The binder covers a surface of helices, strands and loops on the excinuclease ABC C subunit-like protein from Halomonadaceae, where lysines and arginines lie among aromatic and small polar side chains. It is a 91-residue minibinder that meets this surface with an N-terminal loop and three helices.

Target sequence: MAEDDRDAPAQRWYLYLVETAAGALYTGVTTDVARRFREHRDGKRGARALRGKGPLTLRHAEYVGGHGEALRQEAALKKLSPAAKRAWLAQRESEPTSS

Starting binder: QNLRPITEEDGRQIMENAVDFYMDLYDDPEAFLASLYYTARFYVKEAGISASVLKEMIEVVKEMKDEILEKYGKEIEKSVDDLVKAMEKLQ

In silico complex, binder last:
Amino acid sequence: MAEDDRDAPAQRWYLYLVETAAGALYTGVTTDVARRFREHRDGKRGARALRGKGPLTLRHAEYVGGHGEALRQEAALKKLSPAAKRAWLAQRESEPTSS
Amino acid sequence: QNLRPITEEDGRQIMENAVDFYMDLYDDPEAFLASLYYTARFYVKEAGISASVLKEMIEVVKEMKDEILEKYGKEIEKSVDDLVKAMEKLQ
Repeated sequence: MAEDDRDAPAQRWYLYLVETAAGALYTGVTTDVARRFREHRDGKRGARALRGKGPLTLRHAEYVGGHGEALRQEAALKKLSPAAKRAWLAQRESEPTSS
Repeated sequence: QNLRPITEEDGRQIMENAVDFYMDLYDDPEAFLASLYYTARFYVKEAGISASVLKEMIEVVKEMKDEILEKYGKEIEKSVDDLVKAMEKLQ
């Protein structure tokens, strides 16, 4: 029993969007949304693209699966124009429970 | 549909986030480096980024090298340089 210490769960990946004070949307992926957003908000360990862009708002977060699925979702959102990304976000906000 | 290519700025943001995130996630520098390579390879092979976008992602690793060495120790410098060379070969 004391030696059974390696059955760690698979990483759970989330997709999230952060809005800057200017209204730009930043897309990212992480395994811990609250921690990552705090890092962005506090500036030192957050994304360089978000430095000085505060106040920041966490607009959306959702579980997406494993690391490969997270990268696929990140790439998909990065391929949206700014207007399409806002439309994507608005649709998510009007669907409070996703199946 | 309003699709656009992943830009050089997108590539920089993706890689900056990846470096910061994987440093928080992994104490093991080999796992960290492997995850950066996996991310770059994914974007080249699956997301279809251009050579100029990949070049910007590589520049981020170079720019953040001092931060990486601060976390994992200066003894991994050659491994970071080898990662850069491996990423350059993805094109």

All structures and effects on binding here are computed estimates, plausible but unmeasured. Each design is made from and compared with the reference, the best design so far, which is initially the starting binder.

I14A+Y22H+L25H alters the binder's first helix. Ile14 rests against target Glu74 and Lys78, Tyr22 hydrogen-bonds to target His67, and Leu25 grazes target Gln11 and Thr31. Predicted affinity falls sharply. Ala14 hardly reaches its partners, and His22 lies against target Trp13, leaving His67. Lost packing and a lost hydrogen bond probably both contribute.

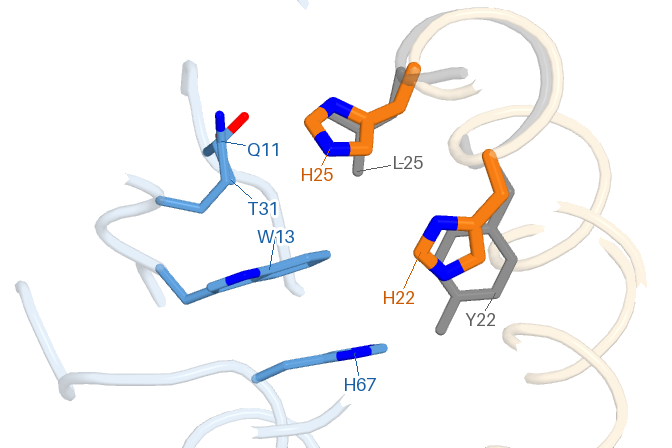
Y22H and L25H with target Gln11, Trp13, Thr31 and His67, showing old side chains in gray, new ones in orange and target residues in blue. Here and below, any dashes link polar atoms that lie close in one sampled model; the text follows the consensus of the predictions, so the two can differ.

In E9A+Q13L+M64G, binder Gln13 starts against target Tyr26 and Ala49 and hydrogen-bonds to Lys78, while binder Glu9 and Met64 brush target Ala49 and Arg48, respectively. The design is predicted to bind much more weakly. Leu13 keeps only Tyr26, and binder Glu67 loses its salt bridge to Arg48. Leucine cannot replace the amide's hydrogen bond, and glycine may loosen the third helix.

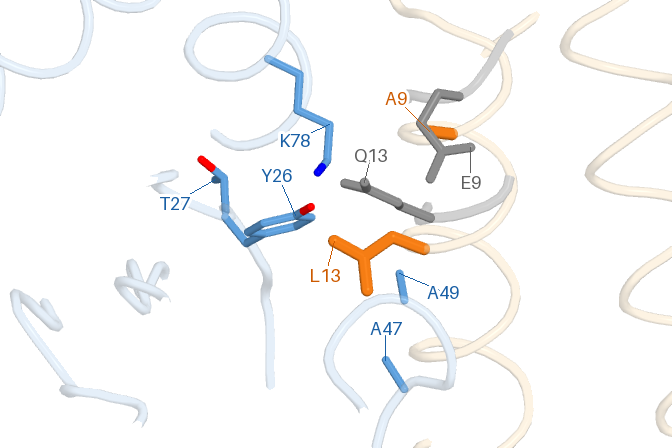
Q13L and E9A with target Tyr26, Ala49 and Lys78.

I6R changes a binder loop residue nestled among target Ala75, Lys78 and Lys79. Predicted affinity falls steeply, and the binder cannot be placed reliably. A positive charge is probably unwelcome between these lysines.

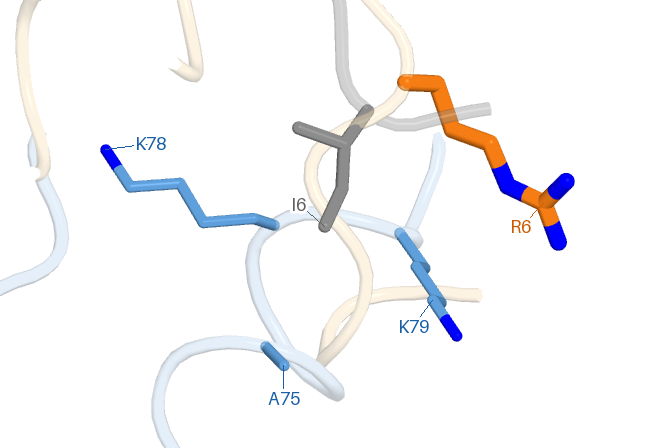
I6R laid onto the reference pose, with target Ala75, Lys78 and Lys79.

D24Y replaces a binder aspartate that sits near the like charge of target Glu39. The design is predicted to bind more weakly. Tyr24 only skims target Thr31 and Arg35. Binder Asp20 gains a salt bridge to Arg35 but approaches Glu39, binder Arg4 nears target Lys85, and binder Glu16 and Glu67 lose contacts with target Arg48. One repulsion seems to be traded for others.

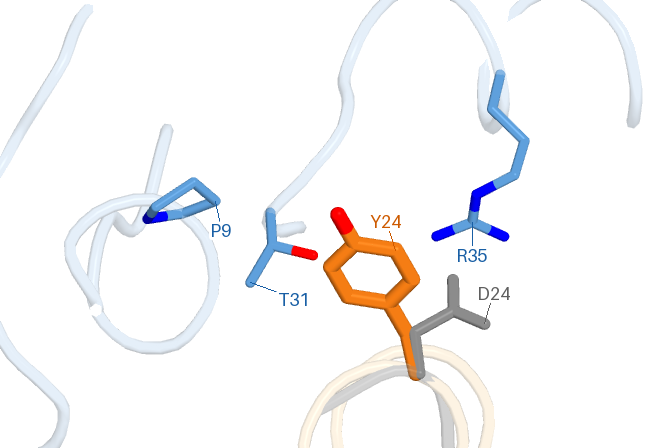
D24Y with target Pro9, Thr31 and Arg35, the old binder laid onto the new pose.

Y22S+T39F+A47Y involves binder Tyr22, bonded to target His67; Thr39, at the edge of target His67 and Leu71; and Ala47, whose backbone hydrogen-bonds to target Lys79. Predicted affinity falls greatly, with no dependable binding arrangement. Removing the tyrosine ring or crowding the second helix with new rings could be responsible.

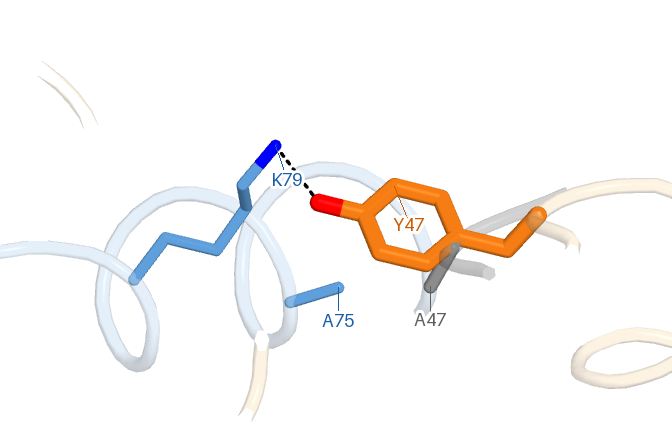
A47Y with target Ala75 and Lys79.

I14D puts a carboxylate where the binder's isoleucine leans on target Glu74 and Lys78. The design is predicted to bind far more weakly, and its placement is uncertain. Aspartate probably sacrifices nonpolar contact with the stems of those side chains while repelling Glu74.

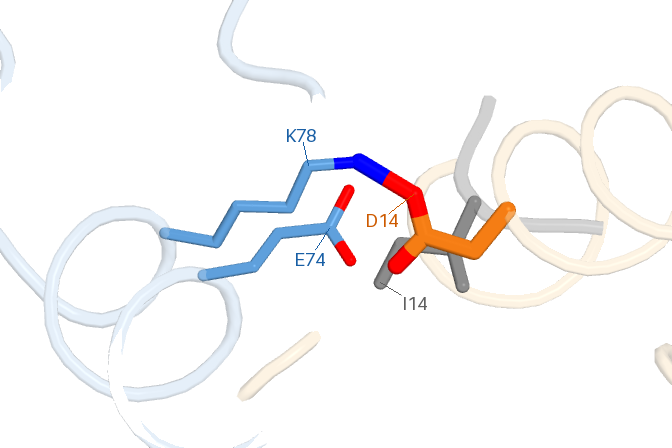
I14D with target Glu74 and Lys78.

D10A shortens a binder side chain lying against target Lys78. Predicted affinity falls. Ala10 scarcely reaches the lysine, and binder Asn2 and Arg4 lose hydrogen bonds to the target backbone at Lys78, Leu80 and Ser81. The aspartate may help hold the N-terminal loop in position.

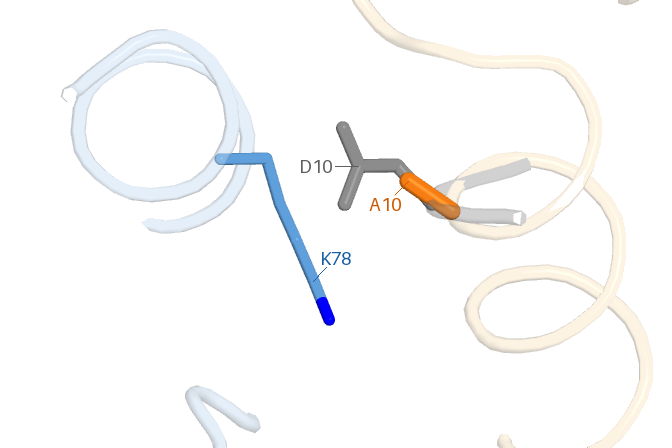
D10A with target Lys78.

N2K changes a binder residue that hydrogen-bonds through its backbone to target Ser81. Predicted affinity is essentially unchanged, and the change is not kept. Lys2 only brushes target Lys79 and Ser81, suggesting that the original bonds at this position add little.

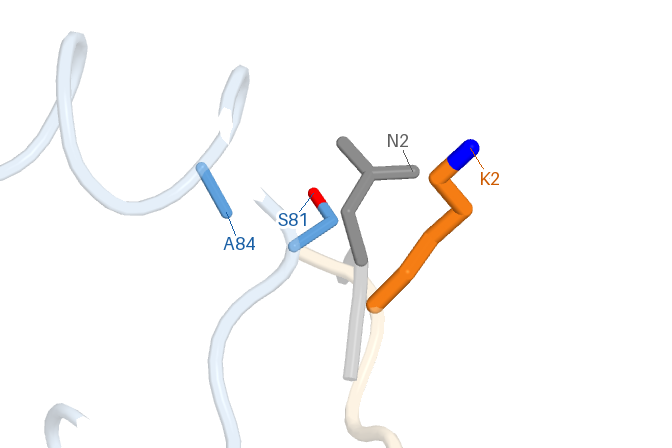
N2K with target Ser81 and Ala84.

I6F+F42I+Y43K spans the binder's loop and second helix. Ile6 contacts target Ala75, Lys78 and Lys79, Phe42 covers target Leu71 and Arg72, and Tyr43 hydrogen-bonds to target Glu74 and the Ala75 backbone. The design is predicted to bind much more weakly. No trustworthy complex emerges. Losing the second helix's rings is a plausible cause, though the changes cannot be separated here.

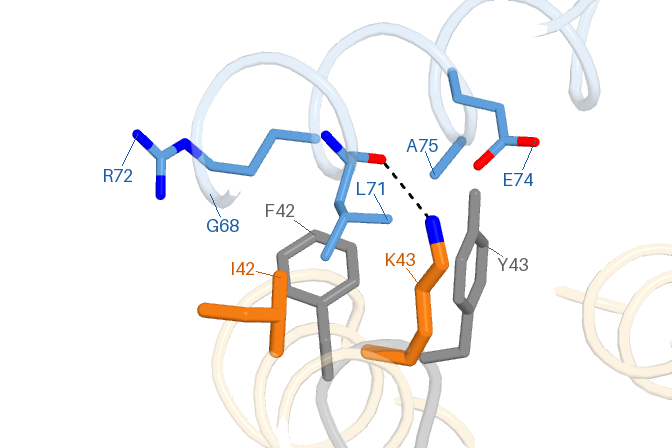
Y43K and F42I with target Leu71, Arg72, Glu74 and Ala75.

I14W+D20L+M64G replaces binder Ile14, against target Glu74 and Lys78; Asp20, lightly touching target Arg36 and the Arg45 loop; and Met64, beside target Arg48. Predicted affinity falls a long way. Trp14 keeps the isoleucine's partners and adds target Ala75, which loses its packing with binder Ile6 and its hydrogen bond with binder Tyr43. The large ring may displace its neighbours, although the other changes could also matter.

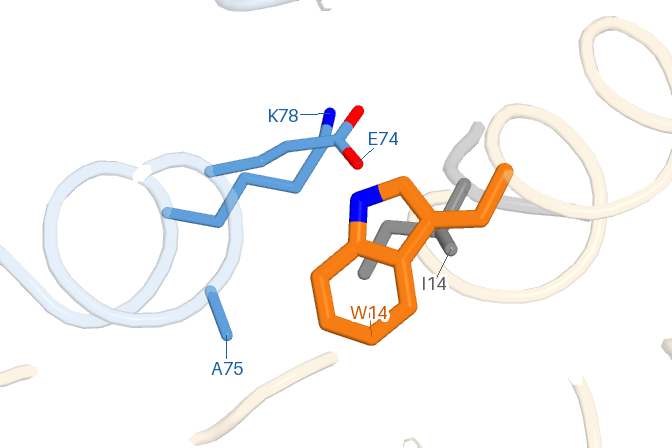
I14W with target Glu74, Ala75 and Lys78.

Y43R exchanges the binder tyrosine that lies on target Ala75 and hydrogen-bonds to its backbone and to Glu74. The design is predicted to bind far more weakly and finds no reliable position. Although arginine could in principle pair with Glu74, the site seems to prefer a ring tipped with a hydroxyl.

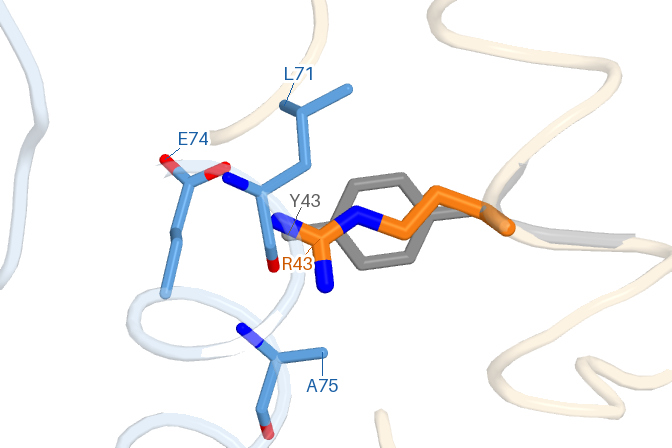
Y43R laid onto the reference pose, with target Leu71, Glu74 and Ala75.

R4F+E9K+Y43R combines that change beside target Glu74 and Ala75 with changes to binder Arg4, which hydrogen-bonds to the target backbone from Lys78 to Leu80, and Glu9, which grazes target Ala49. Predicted affinity falls heavily, and the arrangement is unresolved. Y43R alone does likewise, so little can be inferred about its companions.

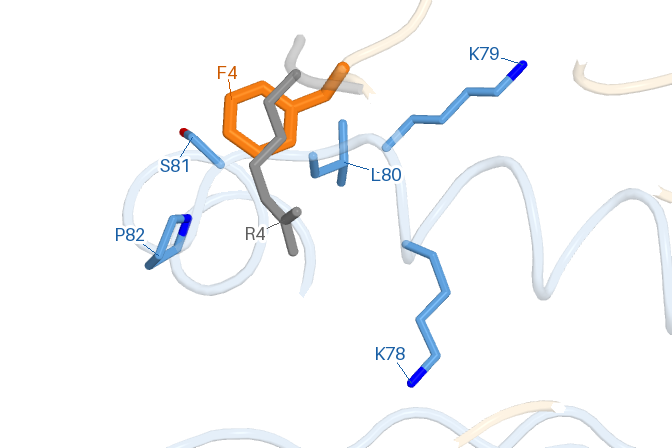
R4F laid onto the reference pose, with target Lys78, Lys79, Leu80 and Ser81.

K65R alters a residue on the binder's third helix that has no lasting contact with the target. Predicted affinity holds about level, and the reference stays. Arg65 does not engage the target either, as might be expected of a swap that preserves charge outside the interface.

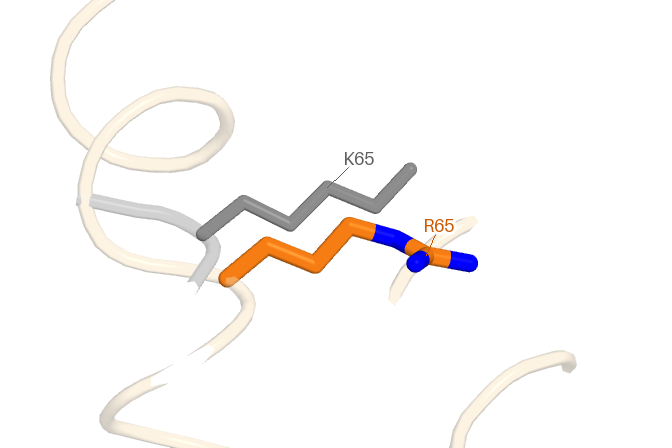
K65R, with no target residue near enough to draw.

D10L+L25D+E67R replaces binder Asp10, against target Lys78; Leu25, skimming target Gln11 and Thr31; and Glu67, paired with target Arg48. The design is predicted to bind much more weakly. Asp25 gains a hydrogen bond to Thr31 and a salt bridge to target Arg35, and Leu10 still meets Lys78. However, Arg67 approaches target Arg45, and binder Arg4 loses its bond to the Lys78 backbone. Repulsion and a looser loop may outweigh the gains.

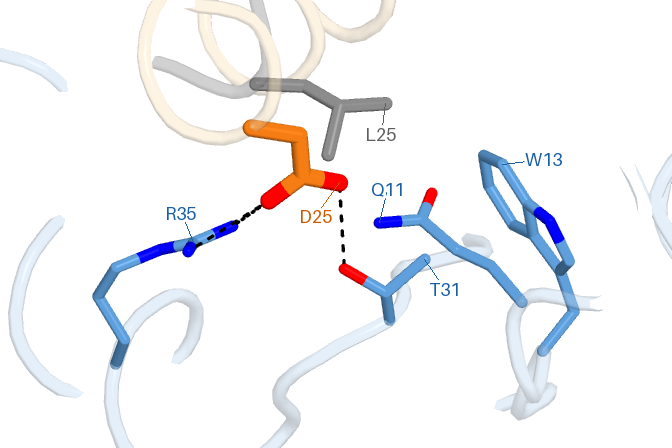
L25D with target Gln11, Trp13, Thr31 and Arg35.

M64F introduces a ring where the binder's methionine just reaches target Arg48. Predicted affinity falls. Phe64 makes no persistent target contact, and the salt bridge from binder Glu67 to Arg48 disappears, perhaps because the third helix shifts.

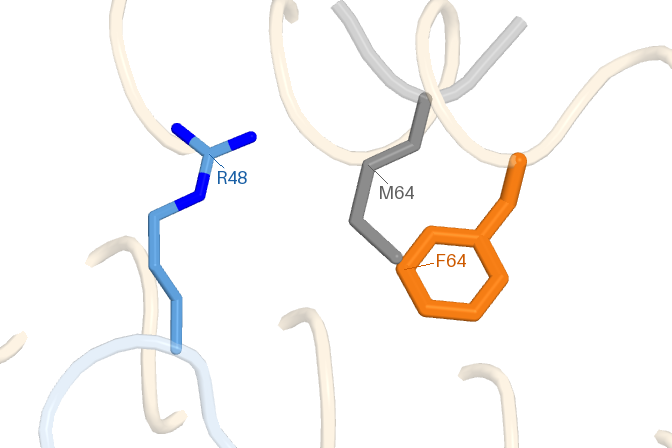
M64F with target Arg48.

R4K+I14F+L25V changes binder Arg4, bonded to the target backbone around Lys79; Ile14, against target Glu74 and Lys78; and Leu25, near target Gln11 and Thr31. The design is predicted to bind far more weakly, with no credible placement. Lysine may not reproduce arginine's hydrogen bonds, and phenylalanine may be too bulky at position 14.

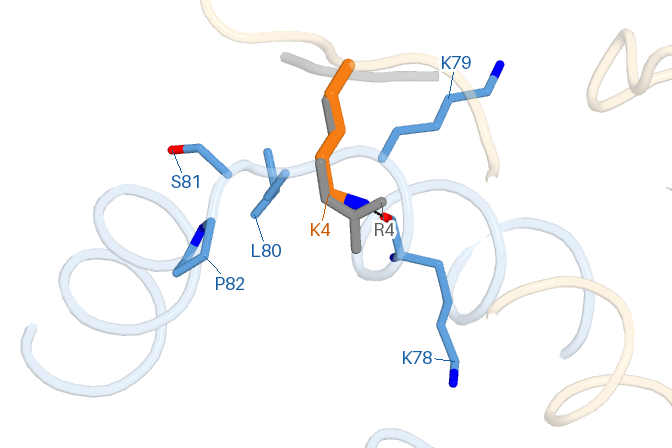
R4K with target Lys78, Lys79, Leu80 and Ser81.

F21Q substitutes an amide for the binder ring that lies over target Trp13, Thr30 and Thr31. Predicted affinity rises, and this design becomes the reference. Gln21 sits against Thr30 and hydrogen-bonds to it and to the target's Val29 backbone. Binder Leu25 settles onto Trp13 and Thr31, and binder Tyr26 bonds to target Gln11, although binder Glu67 loses its salt bridge. Glutamine probably satisfies polar groups that phenylalanine could only cover.

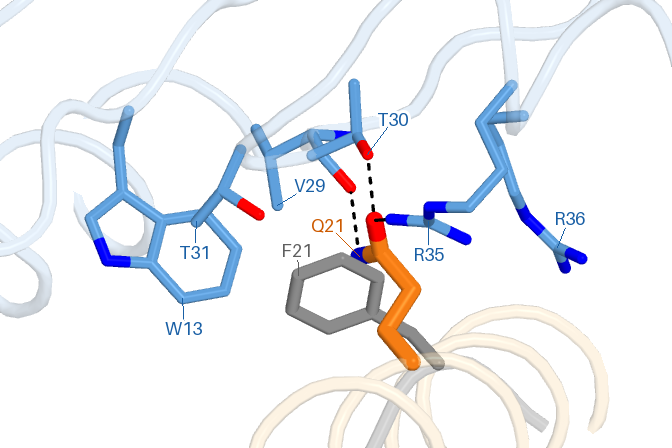
F21Q with target Trp13, Val29, Thr30 and Thr31.

N2I+I6F+Q21E changes binder Asn2, backbone-bonded to target Ser81; Ile6, among target Ala75, Lys78 and Lys79; and Gln21, bonded to target Val29 and Thr30. The design is predicted to bind more tightly, and all three changes pass into the reference. Ile2 and Phe6 keep their predecessors' contacts. Glu21 lies against target Trp13 and Thr30, hydrogen-bonds to Thr30 and Thr31, including the latter's backbone, and forms a salt bridge with target Arg35. Binder Asp10, Asp24 and Ala47 give up contacts with target Lys78, Arg45 and Lys79, respectively. The glutamate's network is a plausible explanation, but no design isolates it.

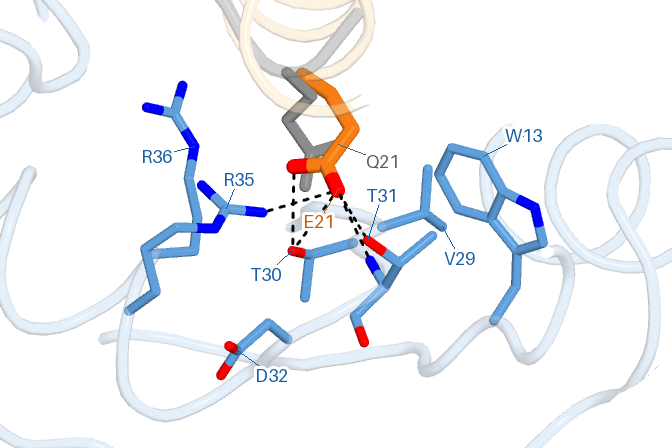
Q21E with target Trp13, Thr30, Thr31 and Arg35.

E21Y replaces the binder glutamate linking target Thr30, Thr31 and Arg35. Predicted affinity falls sharply, so the glutamate stays. Tyr21 covers target Trp13 and the threonines and still bonds to Thr31, but lacks the Thr30 hydrogen bond and the salt bridge. Binder Ile14 and Glu16 also lose contacts. A ring here apparently fits the polar site less well and may shift the first helix.

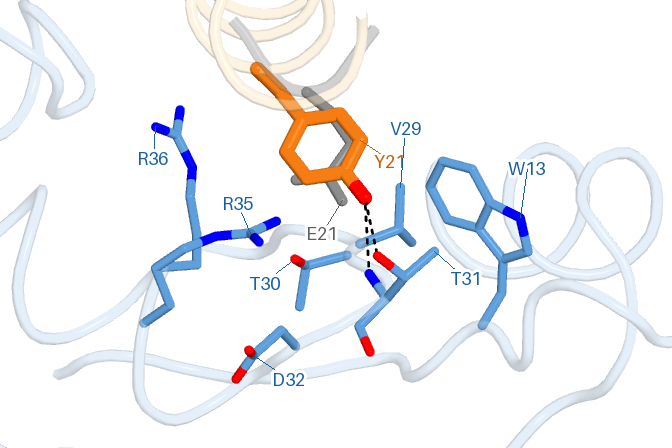
E21Y with target Trp13, Thr30, Thr31 and Arg35.

The best design overall carries N2I+I6F+F21E relative to the starting binder. It is predicted to bind much more tightly than the start, and its interface is modelled with confidence.

Final binder: QILRPFTEEDGRQIMENAVDEYMDLYDDPEAFLASLYYTARFYVKEAGISASVLKEMIEVVKEMKDEILEKYGKEIEKSVDDLVKAMEKLQ

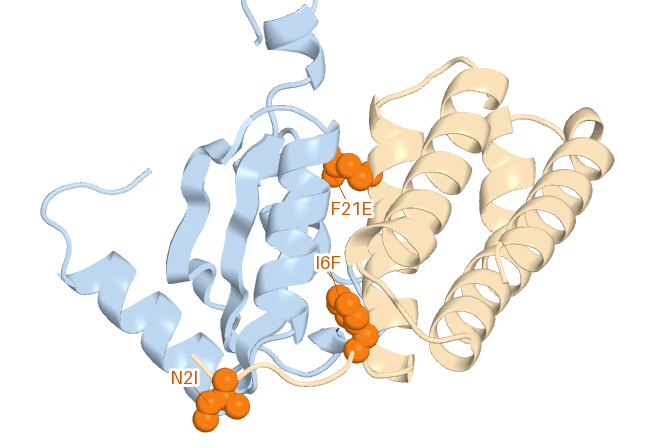
The final complex, with the target in pale blue, the binder in pale orange and side chains that differ from the start as orange spheres.

The predictions favor a binder that combines polar contacts around target Thr30, Thr31 and Arg35 with close packing along the target helix from His67 to Lys79. At binder position 21, a flexible polar side chain is preferred to a ring: glutamine improves on phenylalanine, and glutamate far outperforms tyrosine. Against the target helix, the preferences are a hydrophobic residue at binder position 6, isoleucine at 14 and tyrosine at 43. Every smaller, larger or charged replacement tried at 14 accompanies a large fall in predicted affinity, though only aspartate is tested alone.

Binder Arg4, Gln13, Tyr22 and Phe42 also carry contacts and appear worth keeping, on the weaker evidence of combined changes. Binder Glu16, Asn17 and Tyr38 take part but are untested. Single changes support retaining binder Asp10, Asp24 and Met64, and acidic side chains face the target's Arg35, Arg36 and Arg48 in the final model. Binder positions 2 and 65 look tolerant. The predictions argue against positive charge at binder positions 6 and 43, negative charge at 14, and the aromatic replacements tried at 21, 24 and 64.